# Reshaping a minibinder against flagellar FliJ

The target, FliJ from a hydrothermal vent metagenome: MKKFNFKLEPLLEYRQRLEDILRKDLAEAGRLLDVEEGKLKSLKVTHRDSITEVERLKGEDNNTEELKLYYNYLVGLKGYMEEQSLMVARSREVYEGQRQKLVESARERRSVELVKERAQRLHETEENREDQKITDDIGSSRFIRGAIIEKS

The starting binder, 68 residues long: MSSDEYDELAEEIAEALKDGDPVTIAQIIHEALKALHRSSSSDDSPTREGRRELMKLINKLVKKFRRR

Predicted starting complex, target first:
Amino acid sequence: MKKFNFKLEPLLEYRQRLEDILRKDLAEAGRLLDVEEGKLKSLKVTHRDSITEVERLKGEDNNTEELKLYYNYLVGLKGYMEEQSLMVARSREVYEGQRQKLVESARERRSVELVKERAQRLHETEENREDQKITDDIGSSRFIRGAIIEKS
Amino acid sequence: MSSDEYDELAEEIAEALKDGDPVTIAQIIHEALKALHRSSSSDDSPTREGRRELMKLINKLVKKFRRR
């Protein structure tokens, strides 16, 4: 039985290792995106709660200095929320870029796998032809001998 | 507003004035403004004094917050 030897096995191993690295890179980009999204969520919650407090203060009709302080704070908070929204968008772009690299890497690895699968089928087909040829030679020899003995 | 609550807020504000990140600063300002509002319903002299000091501290932190 001849051993199957795939000439591109080192390329397949390289593609598999690259894919594993890219999976780790994608997971890290996902964790970083989650961190930035969490920061934005915290700022949004704080902003909504602050708006509620401003509305309460306005209804009480006695807090001009507090309202000025709240509005000054809200201007700053809105600016930081805008900056954090940009950070989330940048982190998402990095994540999507890594995801696309992984998809392409998986496609490239699969292409080499298909070459290997075809080479394996050809190797198996050639072995079957050799085995059938040996069996046919044995059967023909026995048949010829049997026919000669009976006629004699 | 209790003396313990004021002391805790003042310490948080002082730390944020030194080296606070924007999310932490926003949370501290919001909590301090809520505490300031809760204290506005009291007429006793120590509460009024604490309220004025808290307003000064919050104003310092808001000014730092906006300069970023």
């Amino acid at each position: 039985m001849k051993k199957f030897n795939f000439k591109l096995e080192p390329l397949l191993e390289y593609r598999q290792r690259l894919e594993d690295i890219l999976r780790k890179d994608l997971a890290e980009a996902g964790r970083l995106l989650d961190v930035e999204e969490g920061k934005l969520k915290s700022l949004k919650v704080t902003h909504r709660d602050s708006i509620t407090e401003v509305e309460r203060l306005k209804g009480e009709d006695n807090n001009t200095e507090e309202l000025k302080l709240y509005y000054n704070y809200l201007v700053g908070l809105k600016g930081y929320m805008e900056e954090q929204s940009l950070m989330v968008a940048r982190s998402r772009e990095v994540y999507e870029g890594q995801r696309q690299k992984l998809v392409e890497s998986a496609r490239e690895r699969r292409s080499v796998e298909l070459v290997k699968e075809r080479a394996q089928r050809l190797h198996e087909t050639e072995e079957n032809r050799e085995d059938q040829k040996i069996t046919d030679d044995i059967g023909s020899s026995r048949f010829i001998r049997g026919a000669i003995i009976e006629k004699s | 507003m209790s003396s313990d609550e004021y002391d805790e807020l003042a310490e948080e504000i002082a730390e944020a004035l030194k080296d606070g990140d924007p999310v932490t600063i926003a949370q501290i300002i919001h909590e301090a403004l809520k505490a300031l509002h809760r204290s506005s319903s009291s007429d006793d002299s120590p509460t009024r004094e604490g309220r004025r000091e808290l307003m000064k501290l919050i104003n310092k932190l808001v000014k730092k917050f906006r300069r970023r």

The site is largely helical. Target Leu69, Tyr70, Tyr73, Leu77 and Tyr80 form a hydrophobic strip, bordered by acidic Glu53, Glu60 and Glu66. The binder meets it mainly with helices 2 and 3. All structures and binding changes come from a model's predictions, not from measurements.

## Leu33Ser/Leu36Phe/Arg68Tyr

Problem: How does the starting design respond to Leu33Ser/Leu36Phe/Arg68Tyr?

Solution: Computed binding goes down sharply, and the mutant cannot be placed reliably. Binder Leu33, on helix 2, normally rests against target Leu69, Tyr70 and Tyr73. Small, polar serine probably covers them poorly, though the other replacements may share the blame.

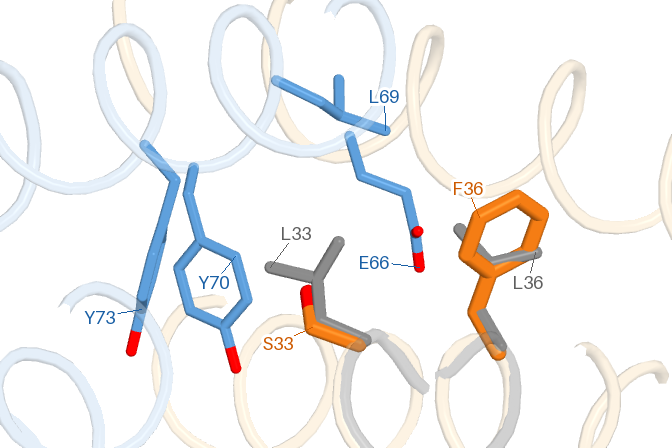
Leu33Ser/Leu36Phe laid onto the earlier pose, with old side chains gray, new ones orange, and target Glu66, Leu69, Tyr70 and Tyr73 blue. The close-ups each come from a single predicted structure, whose polar contacts are dashed; the description keeps to bonds found in a majority of the models.

## Val62Ile

Problem: What does Val62Ile do on helix 3?

Solution: It is predicted to be advantageous and becomes the running best. Isoleucine touches the same target Leu69, Asn72 and Tyr73 as valine. Its extra carbon may fill the space better, although binder Ile58 loses contact with target Leu69.

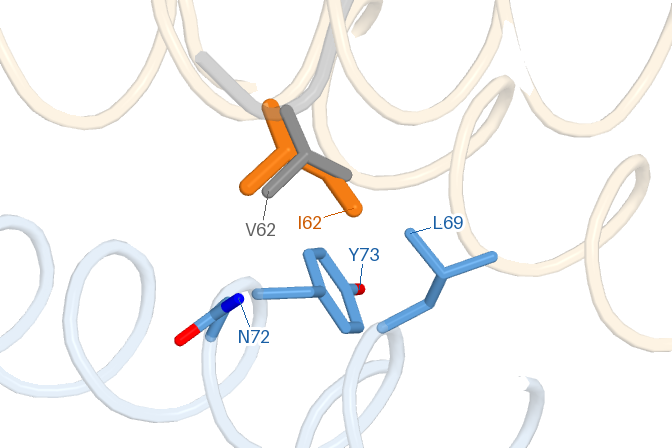
Val62Ile beside target Leu69, Asn72 and Tyr73.

## Met55Ile

Problem: How does Met55Ile fare on the same helix?

Solution: It is predicted to be tolerated, but is not kept. Methionine lies against target Glu65 and Leu69, which the shorter isoleucine only grazes. Close packing here seems to matter little.

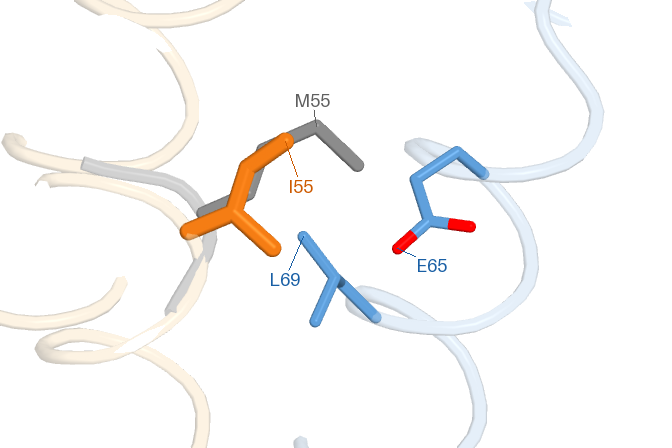
Met55Ile with target Glu65 and Leu69.

## Arg66Trp

Problem: What follows from Arg66Trp, late in helix 3?

Solution: Predicted affinity falls, so arginine stays. It hydrogen-bonds to target Asn72 and leans on Val75, whereas tryptophan merely brushes Val75 and Gly76. The ring apparently offers too little in exchange.

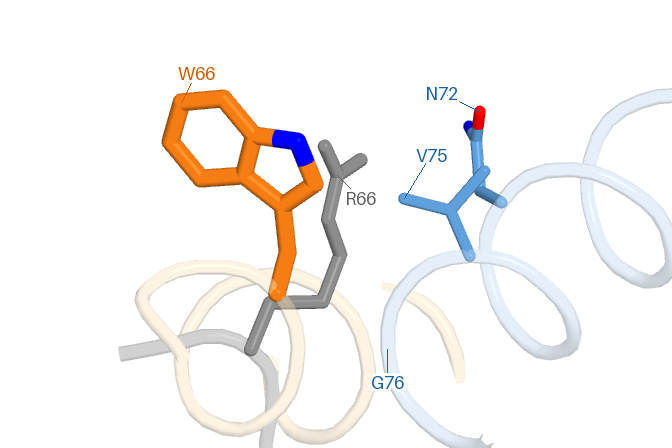
Arg66Trp near target Asn72, Val75 and Gly76.

## Pro22Arg/Leu33Met/Arg66Gln

Problem: Does Pro22Arg/Leu33Met/Arg66Gln help or hurt?

Solution: It is expected to hurt badly and is dropped. Binder Arg22 gains a salt bridge to target Glu83, but binder Met33 keeps only Tyr70 of leucine's target partners, and Gln66 loses the bond to target Asn72. The losses seem to outweigh the new charge pair.

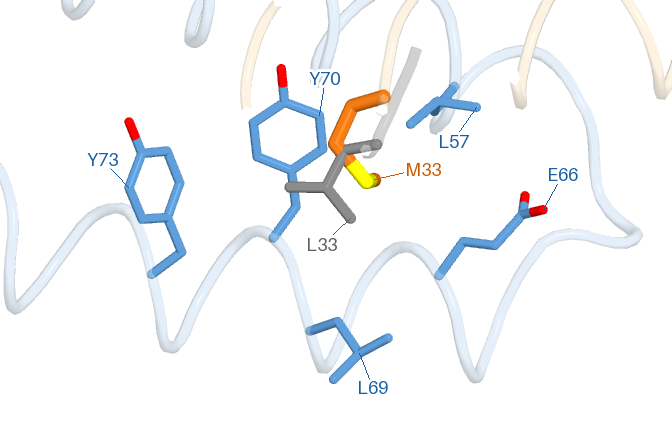
Leu33Met among target Leu69, Tyr70 and Tyr73.

## Lys34Asn

Problem: What is the effect of Lys34Asn on helix 2?

Solution: The mutant underperforms in silico and is set aside. Contact with target Glu53 gives way to a hydrogen bond with target Tyr70. A long, positive side chain may suit this acidic edge better.

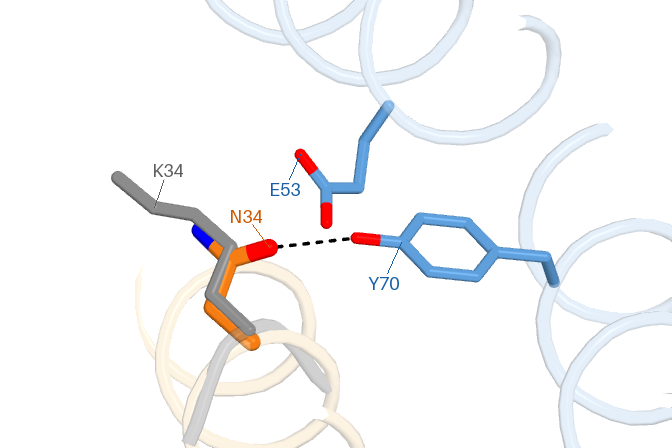
Lys34Asn with target Glu53 and Tyr70.

## Ala26Tyr/Ile29Trp/Arg51Asn

Problem: How does Ala26Tyr/Ile29Trp/Arg51Asn compare with the running best?

Solution: It is predicted to be severely damaging, leaving no dependable binding arrangement. Binder Ala26 and Ile29 sit against target Tyr73, where two large rings might crowd the interface. Asparagine also cannot reproduce the salt bridge from binder Arg51 to target Glu66.

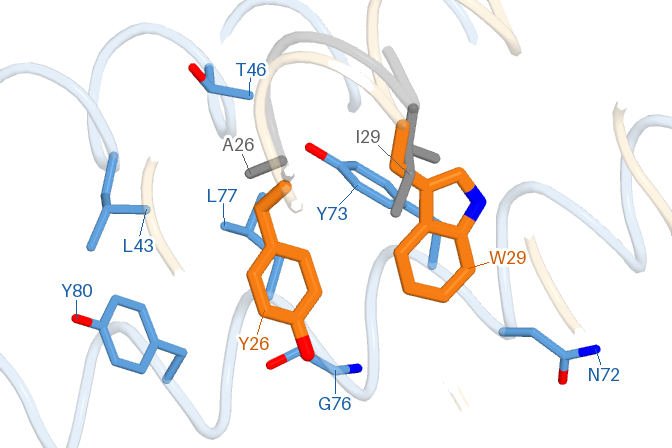
Ala26Tyr/Ile29Trp near target Leu43, Tyr73, Leu77 and Tyr80.

## His30Phe

Problem: What happens with His30Phe on helix 2?

Solution: Predicted affinity rises, and the replacement is carried forward. Phenylalanine gives up histidine's hydrogen bond to target Ser50, yet still touches Thr46, Asp49 and Ser50 and adds Glu53, Tyr70 and Tyr73. Broader packing, especially against the tyrosines, plausibly repays the lost bond.

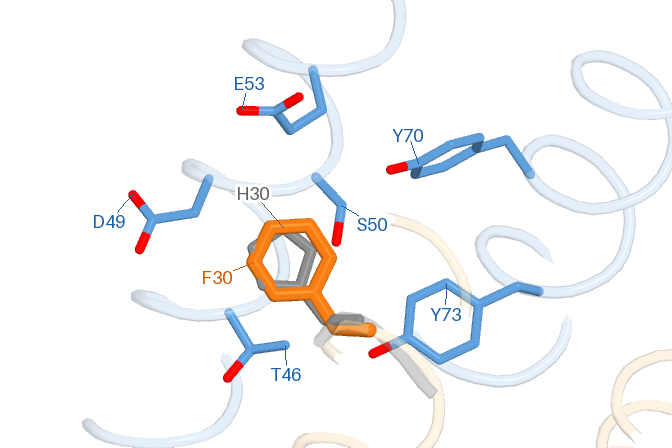
His30Phe among target Thr46, Asp49, Ser50, Glu53, Tyr70 and Tyr73.

## Phe30Ile/Phe65Tyr/Arg68Lys

Problem: Where does Phe30Ile/Phe65Tyr/Arg68Lys lead?

Solution: Computed binding goes far down, with no trustworthy pose to interpret. Isoleucine may lack the reach of binder Phe30, and a hydroxyl at binder position 65 may fit poorly near target Leu77. Neither effect is separated from shortening binder Arg68, beside target Tyr80.

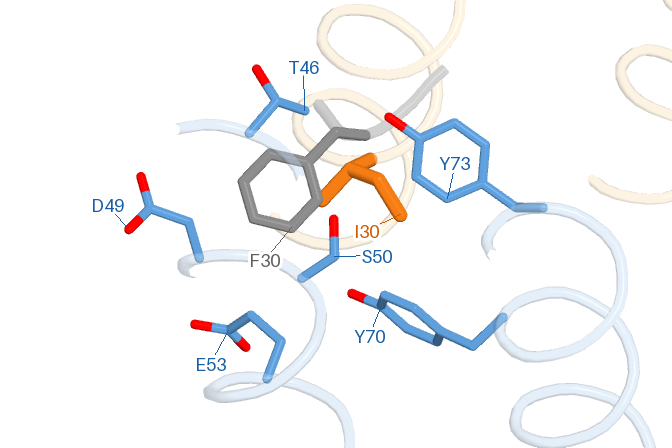
Phe30Ile laid onto the earlier pose, with target Ser50, Tyr70 and Tyr73.

## Pro22Met/Ser40Arg/Ser41Arg

Problem: What does Pro22Met/Ser40Arg/Ser41Arg do on helix 2?

Solution: Predicted affinity holds about level, so the running best stands. Unlike serine, binder Arg40 engages the target, forming salt bridges with Glu60 and Glu66. Binder Arg41 finds no steady partner, and Met22 touches target Tyr80 as proline does.

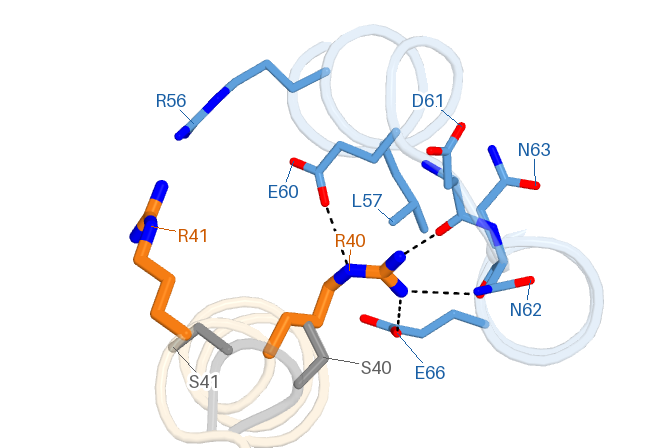
Ser40Arg/Ser41Arg near target Leu57, Glu60, Asp61, Asn62 and Glu66.

## His37Gln/Phe65Trp/Arg66Leu

Problem: How does His37Gln/Phe65Trp/Arg66Leu perform?

Solution: It is expected to hurt and is not adopted. Binder Gln37 trades hydrogen bonds with target Glu60 and Glu66 for one with Tyr70. Binder Trp65 keeps its packing partners but loses a backbone bond to target Tyr80, while Leu66 cannot bond to target Asn72. These polar losses may add up.

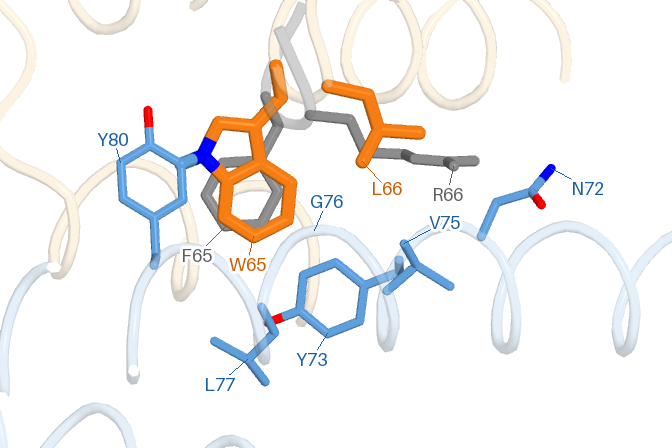
Phe65Trp/Arg66Leu along target Asn72, Tyr73, Gly76 and Tyr80.

## Ser40Arg

Problem: What does Ser40Arg do alone?

Solution: Computed binding is essentially unchanged, and serine stays. Arginine again pairs with target Glu60 and Glu66 and bonds to the backbone of Asp61 and Asn62. The cost of removing water from these groups may cancel the benefit.

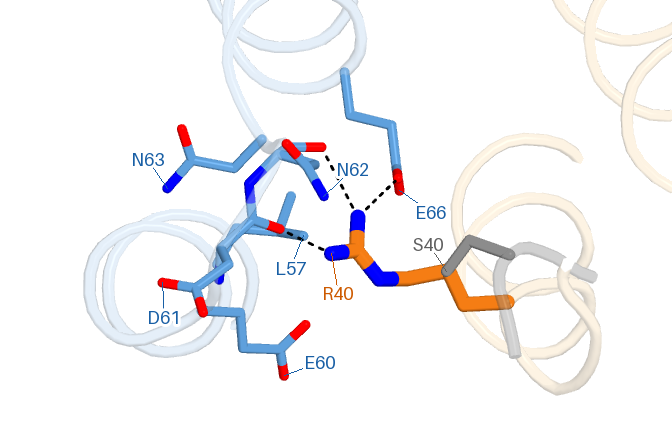
Ser40Arg with target Glu60, Asp61, Asn62 and Glu66.

## Pro22Met

Problem: And Pro22Met by itself?

Solution: It is predicted to be tolerated, without a gain, and proline remains. Either side chain lies against target Tyr80, which may explain the tie.

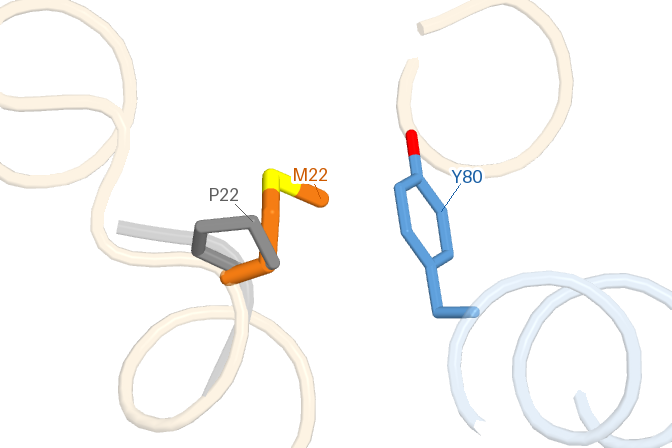
Pro22Met beside target Tyr80.

## Arg51Val/Ile62Arg/Phe65Gln

Problem: What comes of Arg51Val/Ile62Arg/Phe65Gln on helix 3?

Solution: Predicted affinity falls steeply, and the mutant is discarded. Binder Val51 forfeits the salt bridge to target Glu66. Binder Arg62 leaves target Leu69 and Tyr73, while Gln65 leaves target Tyr73, Gly76 and Leu77. Polar side chains probably cover this hydrophobic strip poorly.

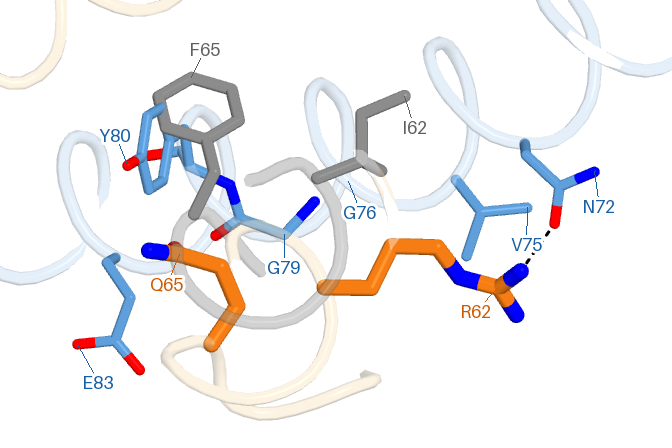
Ile62Arg/Phe65Gln near target Asn72, Val75, Gly79 and Tyr80, with the old binder laid onto the new pose.

## His37Arg/Ser41Arg/Phe65Met

Problem: How does His37Arg/Ser41Arg/Phe65Met fare?

Solution: It outperforms the running best in silico and takes its place. Binder His37 hydrogen-bonds to target Arg56, Glu60 and Glu66; arginine forms salt bridges with Glu53 and Glu60, despite the nearby positive Arg56. Binder Met65 preserves phenylalanine's packing partners, and Arg41 just reaches target Glu60. Charge pairing is a plausible cause, but no mutant isolates it.

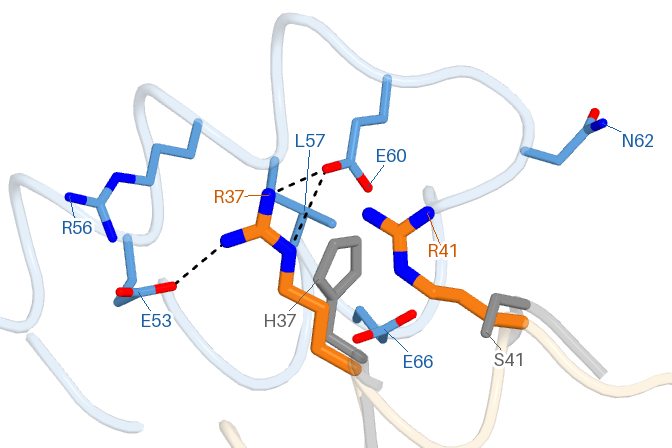
His37Arg/Ser41Arg near target Glu53, Arg56, Glu60 and Glu66.

## Lys34Pro/Arg37Met/Ile62Phe

Problem: What results from Lys34Pro/Arg37Met/Ile62Phe?

Solution: It is predicted to be highly damaging, and the binder sits differently. Binder Met37 loses the salt bridges, Phe62 moves from target Leu69 toward Leu77 and Tyr80, and Pro34 makes no lasting contact. Proline may also distort helix 2.

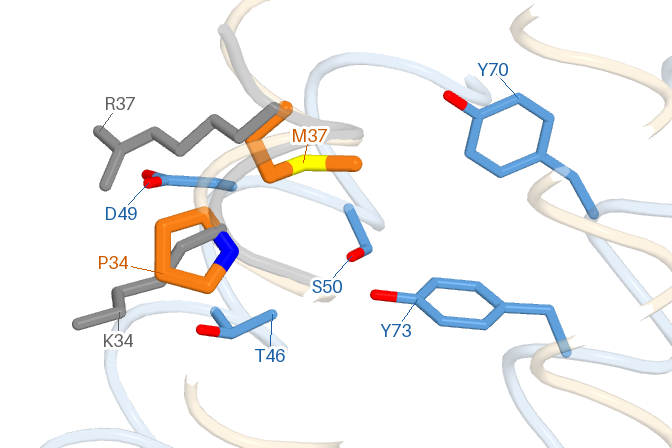
Lys34Pro/Arg37Met near target Asp49, Ser50 and Tyr70, with the old binder laid onto the new pose.

## What FliJ wants from a binder

The best design carries His30Phe/His37Arg/Ser41Arg/Val62Ile/Phe65Met and is predicted to bind far better than the start: MSSDEYDELAEEIAEALKDGDPVTIAQIIFEALKALRRSSRSDDSPTREGRRELMKLINKLIKKMRRR

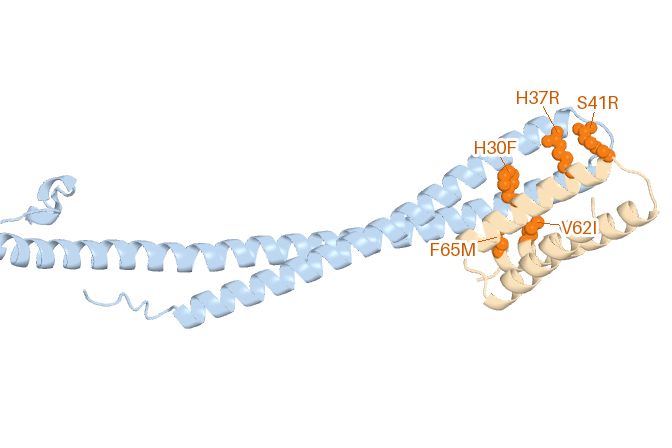
The final complex, with the target pale blue, the binder pale orange and replaced side chains as orange spheres.

The predictions favor hydrophobic cover around target Leu69, Tyr70 and Tyr73. Binder Phe30 and Ile62 have the clearest support, each from a single replacement, and Leu33 shares this surface. At binder position 65, phenylalanine or methionine extends the cover to target Leu77 and Tyr80.

At the edges, they favor retaining binder Lys34 and Arg66. Binder Arg37 and Arg51 pair with target glutamates, although their support comes only from combined replacements. Extra salt bridges do not guarantee a predicted gain, as binder Arg40 shows, and positions 22 and 55 allow some latitude.

The computed results discourage polar side chains at binder positions 33, 62 and 65, large rings at 26, 29 and 62, and proline in the middle of helix 2. Each warning is tentative, because those replacements occur only alongside others.